# Designing a minibinder against a DUF3000 domain-containing protein

The binder covers a patch of helices, loops and strand on a DUF3000 domain-containing protein, where hydrophobic and acidic side chains lie close together. All structures and outcomes here are computed predictions; none comes from an experiment.

Target sequence: MFERAVRSLTSAQFRPEVSLEQTPAPKRLAPHTHALSADVFVDDGDEDATATGRLVLLYDPDGQEAWHGEFRLVTYLRASLEPEMGADPLLLAVGWTWIIDSLAGRSAPYTAASGTVTRVASEGFGGMAGELASAEIEIRASWTPLESDLTPHALAWGDALATAAGLMPLPVGVVAMPQTRRRRSR

Starting binder, 70 residues: PIFLGSVYLAFENPKLRALAIYIFRLVKKRGIKTKEDLKKLIEKYESFFKGDELEKFFNLFVILFSGYLN

The two are predicted to dock like this:
């Protein structure tokens, strides 16, 4: 059961701007865990990702009461924002809808969604005084999938990352080709 | 600073909301200030629209962000 769910999660084809990496999963949250990490690059040649995210699949064959099921998906997403968006009084509520609308847009059936959305403002001083003021959004979300095929959930997660990064929305159902020449890590 | 609220009140369709947010971010990044240049930008996304949706989207966008445009 878990291995099949992991295969459905990892087989998702993301748009080219989403660069996947494997990452160690937290082992103490559930008997079985698997994690994906992604960076989203908006502009050519940028060394820094505009958005980053982590998606963790948790499985406990005994179930957990808080999950209302045996599986849980947990994401952490962070994105750089224009200052005007970062200052918008509805930013936090809108950020949450990026998760919820993405799940609905991919027809990824779920229950028990919960999380937080955090606004981050940064300003440099002293030796960093030449740096521009910045704004970021952080989203911590979890939800329980209602089916063992997790491909729609992975795709929804990728859509949320792309939206947070400011990329153009893609039509649902379009196959996205992964970029084989992501940022060179070596 | 209130454009997200305006987008969510004005656009019912989640895809059009996402497009409106994307277009506004691009307008700010590129410094687009005229209705003519805005329309040219929106026309590049003609495939997102059916019937007269593009014209309606453009007109509503101009109304919502008139203080930003010349």
């Amino acid at each position: 059961m878990f291995e099949r769910a992991v295969r459905s999660l990892t087989s998702a084809q993301f748009r080219p701007e989403v660069s996947l990496e494997q990452t160690p999963a937290p082992k103490r949250l559930a008997p079985h865990t698997h994690a994906l990490s992604a960076d989203v690059f908006v502009d050519d040649g940028d060394e820094d990702a505009t958005a980053t995210g982590r998606l963790v699949l948790l499985y406990d064959p005994d179930g957990q009461e808080a999950w209302h099921g045996e599986f849980r998906l947990v994401t952490y997403l962070r994105a750089s924002l224009e200052p005007e968006m970062g200052a918008d009084p509805l930013l936090l509520a809108v950020g949450w809808t990026w998760i919820i609308d993405s799940l609905a847009g991919r027809s990824a059936p779920y229950t028990a969604a919960s999380g937080t959305v955090t606004r981050v403002a940064s300003e440099g001083f002293g030796g960093m005084a030449g740096e521009l003021a910045s704004a970021e959004i952080e989203i911590r979300a979890s939800w329980t999938p209602l089916e063992s095929d997790l491909t729609p959930h992975a795709l929804a997660w990728g859509d949320a990352l792309a939206t947070a990064a400011g990329l153009m929305p893609l039509p649902v159902g379009v196959v996205a080709m992964p970029q084989t020449r992501r940022r060179r890590s070596r | 600073p209130i454009f997200l609220g305006s987008v969510y009140l004005a656009f019912e369709n989640p895809k059009l909301r996402a497009l409106a947010i994307y277009i506004f971010r691009l307008v700010k990044k590129r410094g687009i200030k005229t209705k003519e240049d805005l329309k040219k930008l929106i026309e590049k996304y003609e495939s997102f629209f059916k019937g007269d949706e593009l014209e309606k989207f453009f007109n509503l966008f101009v109304i919502l962000f008139s203080g930003y445009l010349n």

Each candidate makes replacements in the incumbent, the best design so far, and is compared with it. The starting binder has no reliably predicted placement on the target.

## Candidate 1

Problem: What does L19F+I21L, in the binder's second helix, do?

Solution: Predicted binding is improved, and this becomes the incumbent. The binder now settles with Phe19 against the target's Met168 and Pro169, and Leu21 against its Trp98. Both pairings are hydrophobic, and either replacement could be responsible.

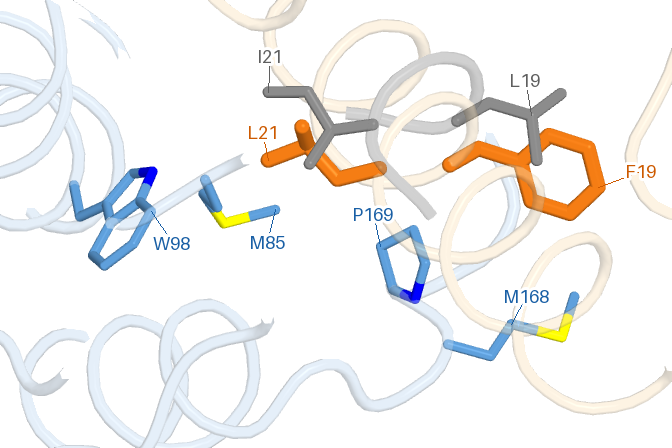
L19F+I21L beside target Met85, Trp98, Met168 and Pro169, with old side chains gray, new ones orange and target residues blue. Throughout, dashed lines are the polar contacts of just the one model drawn; the description keeps to bonds found in a majority of the models.

## Candidate 2

Problem: How does R25M+F48V, spanning the second and third helices, fare?

Solution: It is inferior by the score and is dropped. The binder's Arg25 forms a salt bridge with target Glu82 and a hydrogen bond to the Ala164 backbone; uncharged methionine loses both. The smaller Val48 keeps target Met168 but loses Pro169 and Pro171.

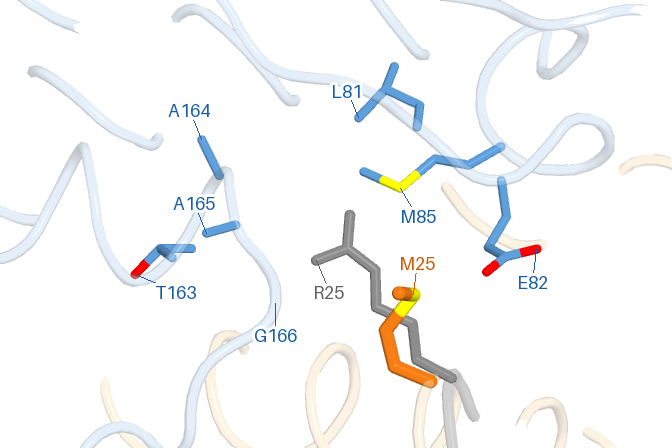
R25M beside target Glu82, Met85, Ala164 and Gly166.

## Candidate 3

Problem: What follows from G5E in the first helix?

Solution: Predicted binding is reduced, so the incumbent stays. The binder's Gly5 only grazes target Asp88 and Leu90, yet with glutamate the binder's placement becomes uncertain. Such faint contacts do not explain the result.

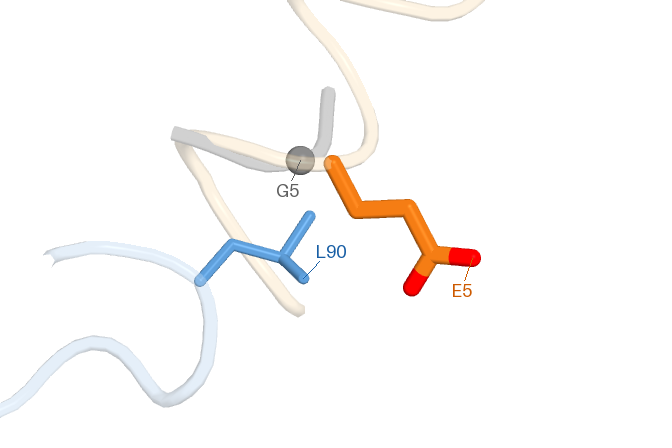
G5E beside target Leu90.

## Candidate 4

Problem: What is the effect of Y8E+L21K, in the first and second helices?

Solution: Predicted binding is greatly reduced, and the pair is discarded. In the incumbent, Tyr8 lies on target Val94 and hydrogen-bonds to Thr97, while Leu21 meets target Trp98. The candidate has no dependable placement, plausibly because charges suit this largely hydrophobic surface poorly.

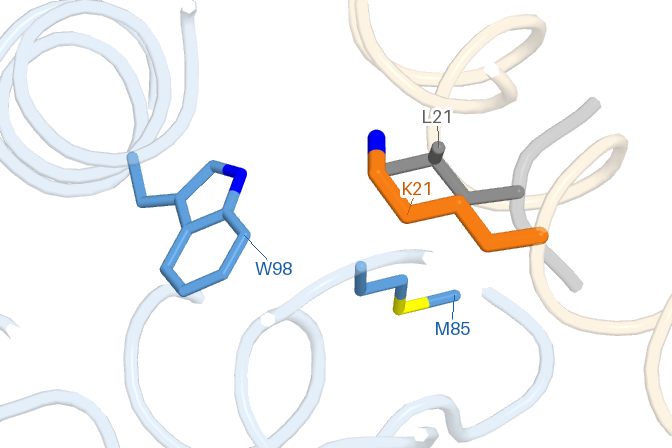
L21K beside target Met85 and Trp98.

## Candidate 5

Problem: How does L4A+Y22L, in the same two helices, compare?

Solution: The incumbent remains superior by the score. Its Leu4 reaches target Met85, Asp88, Leu91 and Val94, whereas alanine only brushes Asp88. The binder's Leu22 keeps target Met168 but loses Leu167, and its Phe19 leaves Met168. Less hydrophobic coverage is a likely cause.

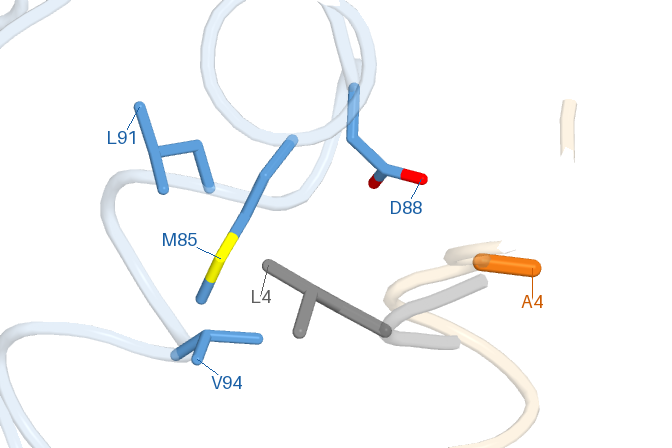
L4A beside target Met85, Asp88, Leu91 and Val94.

## Candidate 6

Problem: What happens with Y22D+K29I, both in the second helix?

Solution: This candidate is far inferior by the score and is rejected. The binder's Tyr22 covers target Leu167 and Met168, and its Lys29 pairs with target Asp43. Putting a charge by the hydrophobic loop or removing the salt bridge could each explain why no clear placement survives.

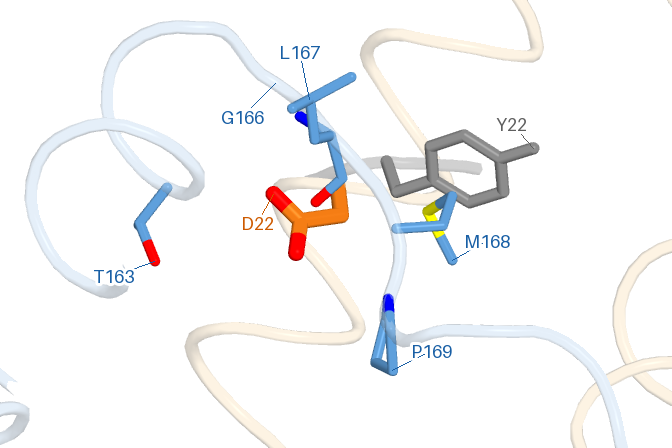
Y22D beside target Gly166, Leu167, Met168 and Pro169.

## Candidate 7

Problem: Where does Y8A+N13M+F19L, in the first two helices and their connecting loop, lead?

Solution: Predicted binding is reduced, and nothing is kept. The binder's Ala8 loses the hydrogen bond to target Thr97 and scarcely reaches Val94. Its Leu19 retains target Pro169 but not Met168, while position 13 has no lasting contact either way. Losing the tyrosine may matter, but it is not tested alone.

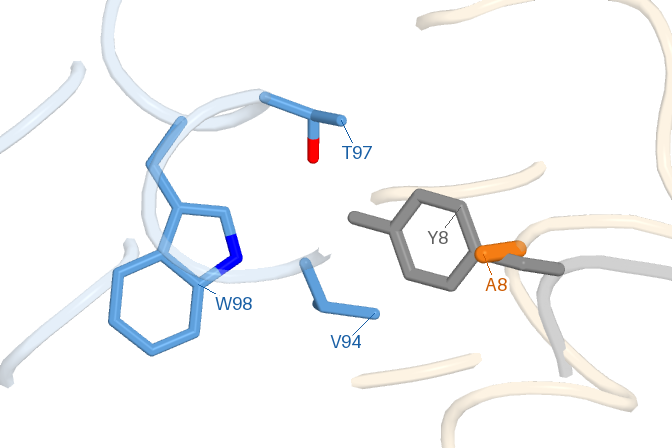
Y8A beside target Val94, Thr97 and Trp98.

## Candidate 8

Problem: What does L4F alone, in the first helix, do?

Solution: It is superior by the score and becomes the incumbent. The binder's Phe4 keeps target Met85, Asp88 and Val94, though the Leu91 contact and a backbone hydrogen bond to Asp88 lapse. Its Tyr8 gains a hydrogen bond to target Trp98. The ring may fill this hydrophobic site better than leucine.

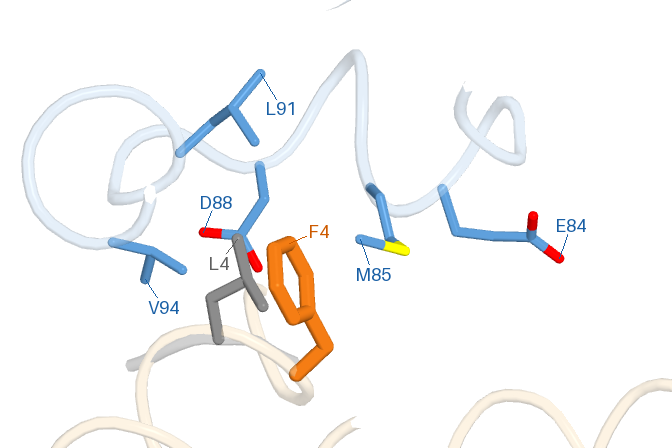
L4F beside target Met85, Asp88, Leu91 and Val94.

## Candidate 9

Problem: How does V7I+L9K, also in the first helix, turn out?

Solution: Predicted binding is reduced, leaving the incumbent in place. Binder position 7 makes no consistent contact before or after. The binder's Leu9 rests on target Leu90 and Val94, but charged lysine does not, a loss that new contacts elsewhere apparently fail to offset.

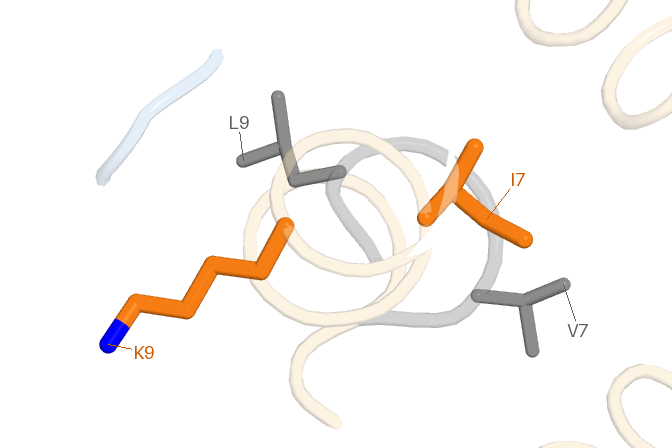
V7I+L9K, with the old binder laid onto the new pose and no target residue near enough to draw.

## Candidate 10

Problem: What comes of K15I+F48Y+L69F, in the second helix, third helix and tail?

Solution: Predicted binding is improved, and all three carry forward. Binder position 15 moves from target Val172 to Pro169 and Pro171, whose nonpolar rings should suit isoleucine. Position 48 shifts from target Met168 and Pro169 to Pro171, and position 69 makes no persistent contact. Credit belongs to the group.

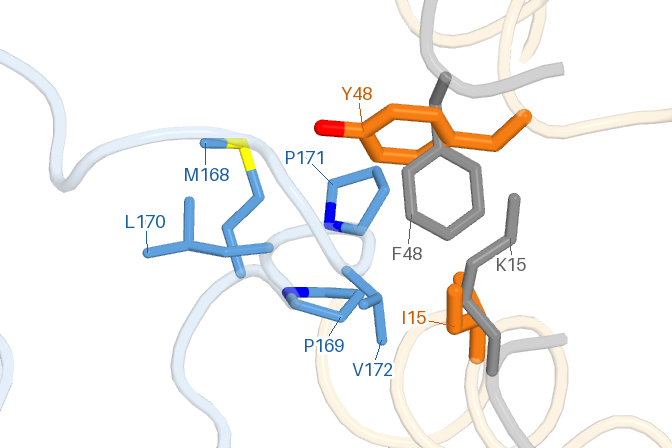
K15I+F48Y beside target Met168, Pro169, Pro171 and Val172.

## Candidate 11

Problem: How does I2Y+G5E+F19L, in the opening loop and first two helices, fare?

Solution: Superior by the score, it takes over as incumbent. Unlike isoleucine, the binder's Tyr2 lies along target Ala87, Asp88 and Pro89. Its Glu5 keeps a backbone hydrogen bond to target Asp88 and adds Pro89 and Leu90, while its Leu19 stays on target Pro169. G5E and F19L both appear in rejected candidates, so their effects may depend on context, or Tyr2 may outweigh them.

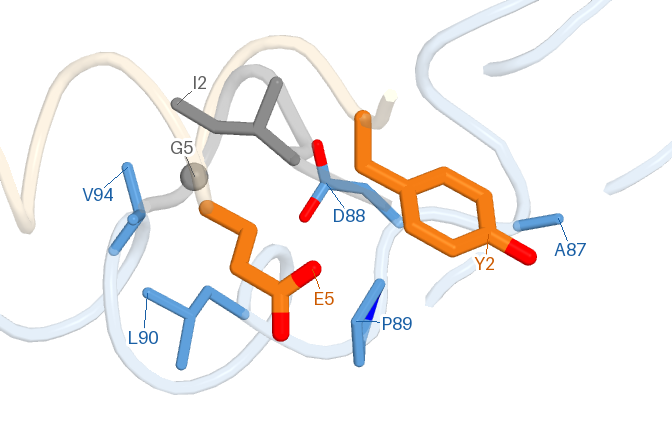
I2Y+G5E beside target Ala87, Asp88, Pro89 and Leu90.

## Candidate 12

Problem: What is the result of E5L+Y45F, in the first and third helices?

Solution: Predicted binding is sharply reduced, and the incumbent stands. The binder's Leu5 reaches target Met85, Leu91 and Val94, but its Tyr2 loses target Ala87 and Asp88, suggesting that the first helix shifts. Binder position 45 still touches target Met168 without its hydroxyl. The contacts do not fully explain so large a drop.

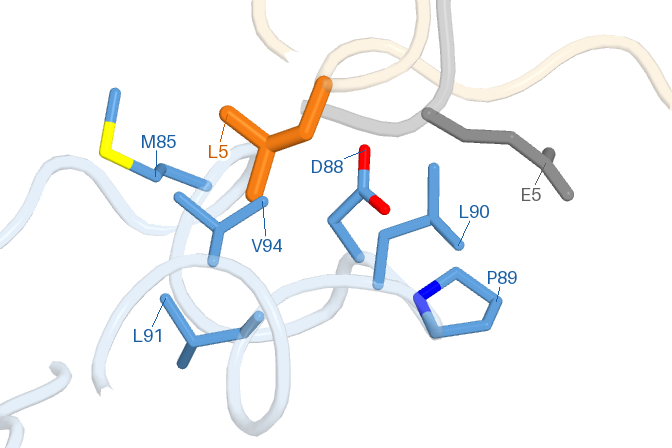
E5L beside target Met85, Asp88, Leu90, Leu91 and Val94.

## Candidate 13

Problem: What does Y2F+F3L+Y8L, near the binder's amino terminus, do?

Solution: By the score it is far inferior, so it is set aside. The binder's Phe2 loses target Ala87, while Leu3 keeps the old contacts with target Met85 and Asp88. Its Leu8 still meets target Val94 but cannot hydrogen-bond to Trp98. The binder's Phe4 also leaves Trp98, so the damage may be cumulative.

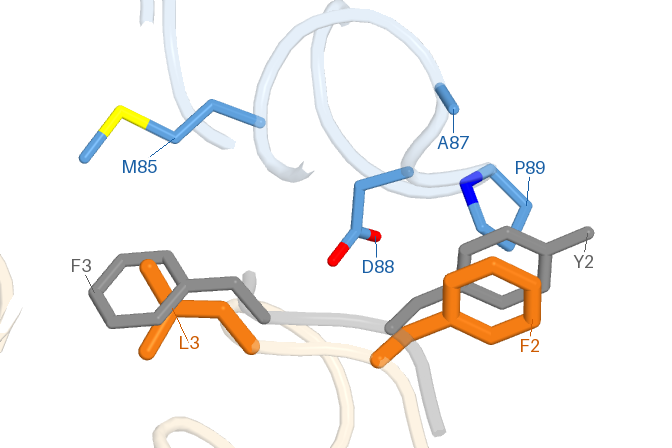
Y2F+F3L beside target Met85, Ala87, Asp88 and Pro89.

## Candidate 14

Problem: How does F24W alone, in the second helix, compare?

Solution: Predicted binding is reduced, and phenylalanine stays. Both rings touch target Glu82, Glu84 and Met85. With tryptophan, however, the binder's Lys28 stops packing against target Glu82 and its Glu5 loses the backbone bond to target Asp88. Despite gains elsewhere, the extra bulk may unsettle the fit.

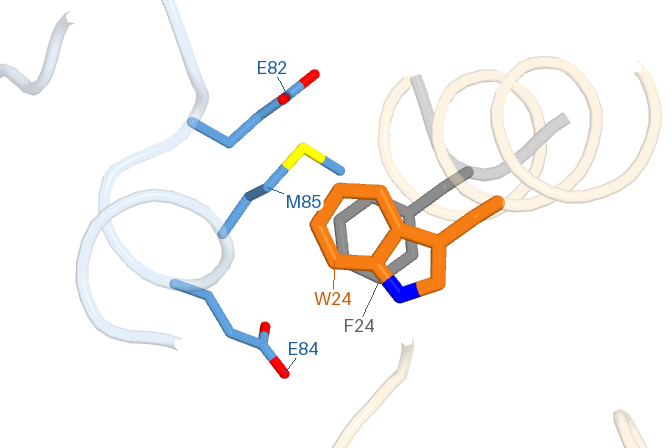
F24W beside target Glu82, Glu84 and Met85.

## Candidate 15

Problem: What follows from Y2M+I15K+Y45L, in the opening loop and last two helices?

Solution: The incumbent is far superior by the score and is retained. The binder's Met2 only skims target Asp88, and its Leu45 hardly reaches target Met168. Its Lys15 trades packing on target Pro169 for a hydrogen bond to the Leu170 backbone, which probably cannot repay the lost coverage.

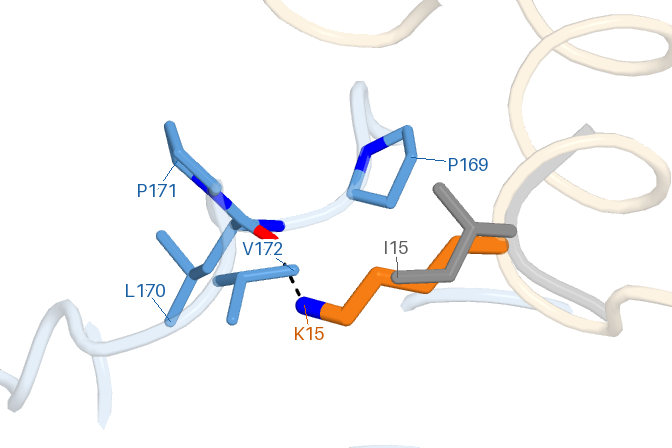
I15K beside target Pro169, Leu170, Pro171 and Val172.

## Candidate 16

Problem: What is the effect of F4T alone, in the first helix?

Solution: Predicted binding is greatly reduced, so Phe4 remains. In the incumbent, that ring touches target Met85, Asp88, Leu91, Val94 and Trp98. Threonine adds a hydrogen bond to Asp88 but loses Met85, Leu91 and Trp98, suggesting that hydrophobic bulk matters more here than a polar bond.

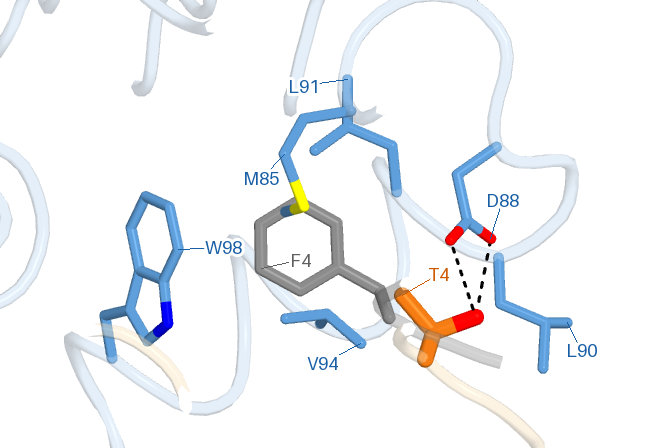
F4T beside target Met85, Asp88, Leu91, Val94 and Trp98.

## Candidate 17

Problem: How does Y2F+L19S+R25M, in the opening loop and second helix, turn out?

Solution: It is inferior by the score and is not adopted. The binder's Phe2 keeps the tyrosine's contacts, and its Ser19 touches target Met168 and Pro169. Its Met25 loses arginine's hydrogen bonds to the target backbone at Ser80 and Ala165, a plausible but unisolated cause.

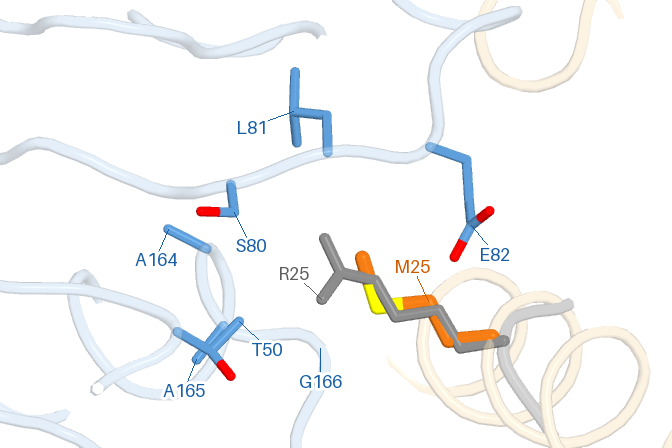
R25M beside target Ser80, Glu82, Ala165 and Gly166.

## The final design

Candidate 11 is the best overall, with a confidently modelled interface and predicted binding greatly improved over the start. It carries I2Y+L4F+G5E+K15I+I21L+F48Y+L69F, with position 19 back to leucine.

Final sequence: PYFFESVYLAFENPILRALALYIFRLVKKRGIKTKEDLKKLIEKYESYFKGDELEKFFNLFVILFSGYFN

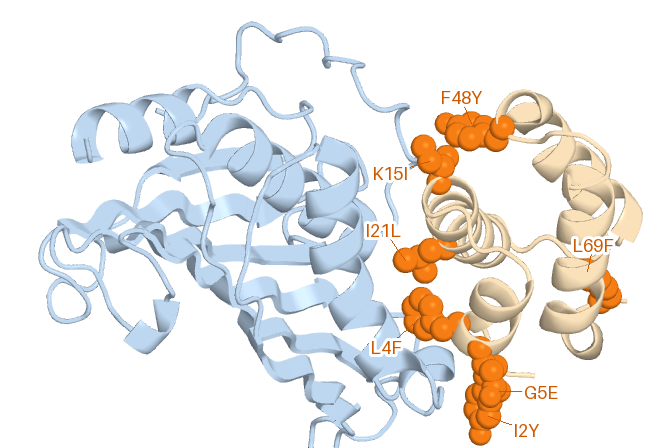
The final complex, with the target pale blue, the binder pale orange and side chains that differ from the start as orange spheres.

## What this target wants

The predictions favor a large hydrophobic side chain at binder position 4, the best tested being phenylalanine, against target Met85, Leu91, Val94 and Trp98. Nearby they favor tyrosine at 2 along the target's Ala87 to Pro89 loop, tyrosine at 8 bonding to its Trp98, and backbone hydrogen bonds from positions 3 to 5 to its Asp88.

Along the target's Gly166 to Pro169 loop, they favor nonpolar or aromatic packing from the binder's Ile15, Leu19, Leu21, Tyr22, Tyr45 and Tyr48. The polar edge appears to want positive charge: binder Arg25 bonds to the target backbone, while Lys28 pairs with target Glu82 and Glu84, and Lys29 with target Asp43.

The predictions argue against a small side chain at binder position 4 and tryptophan at 24. Less certainly, since these replacements come in groups, they disfavor charges at 8, 9, 15, 21 and 22, leucine at 5, and giving up Tyr8 or Arg25.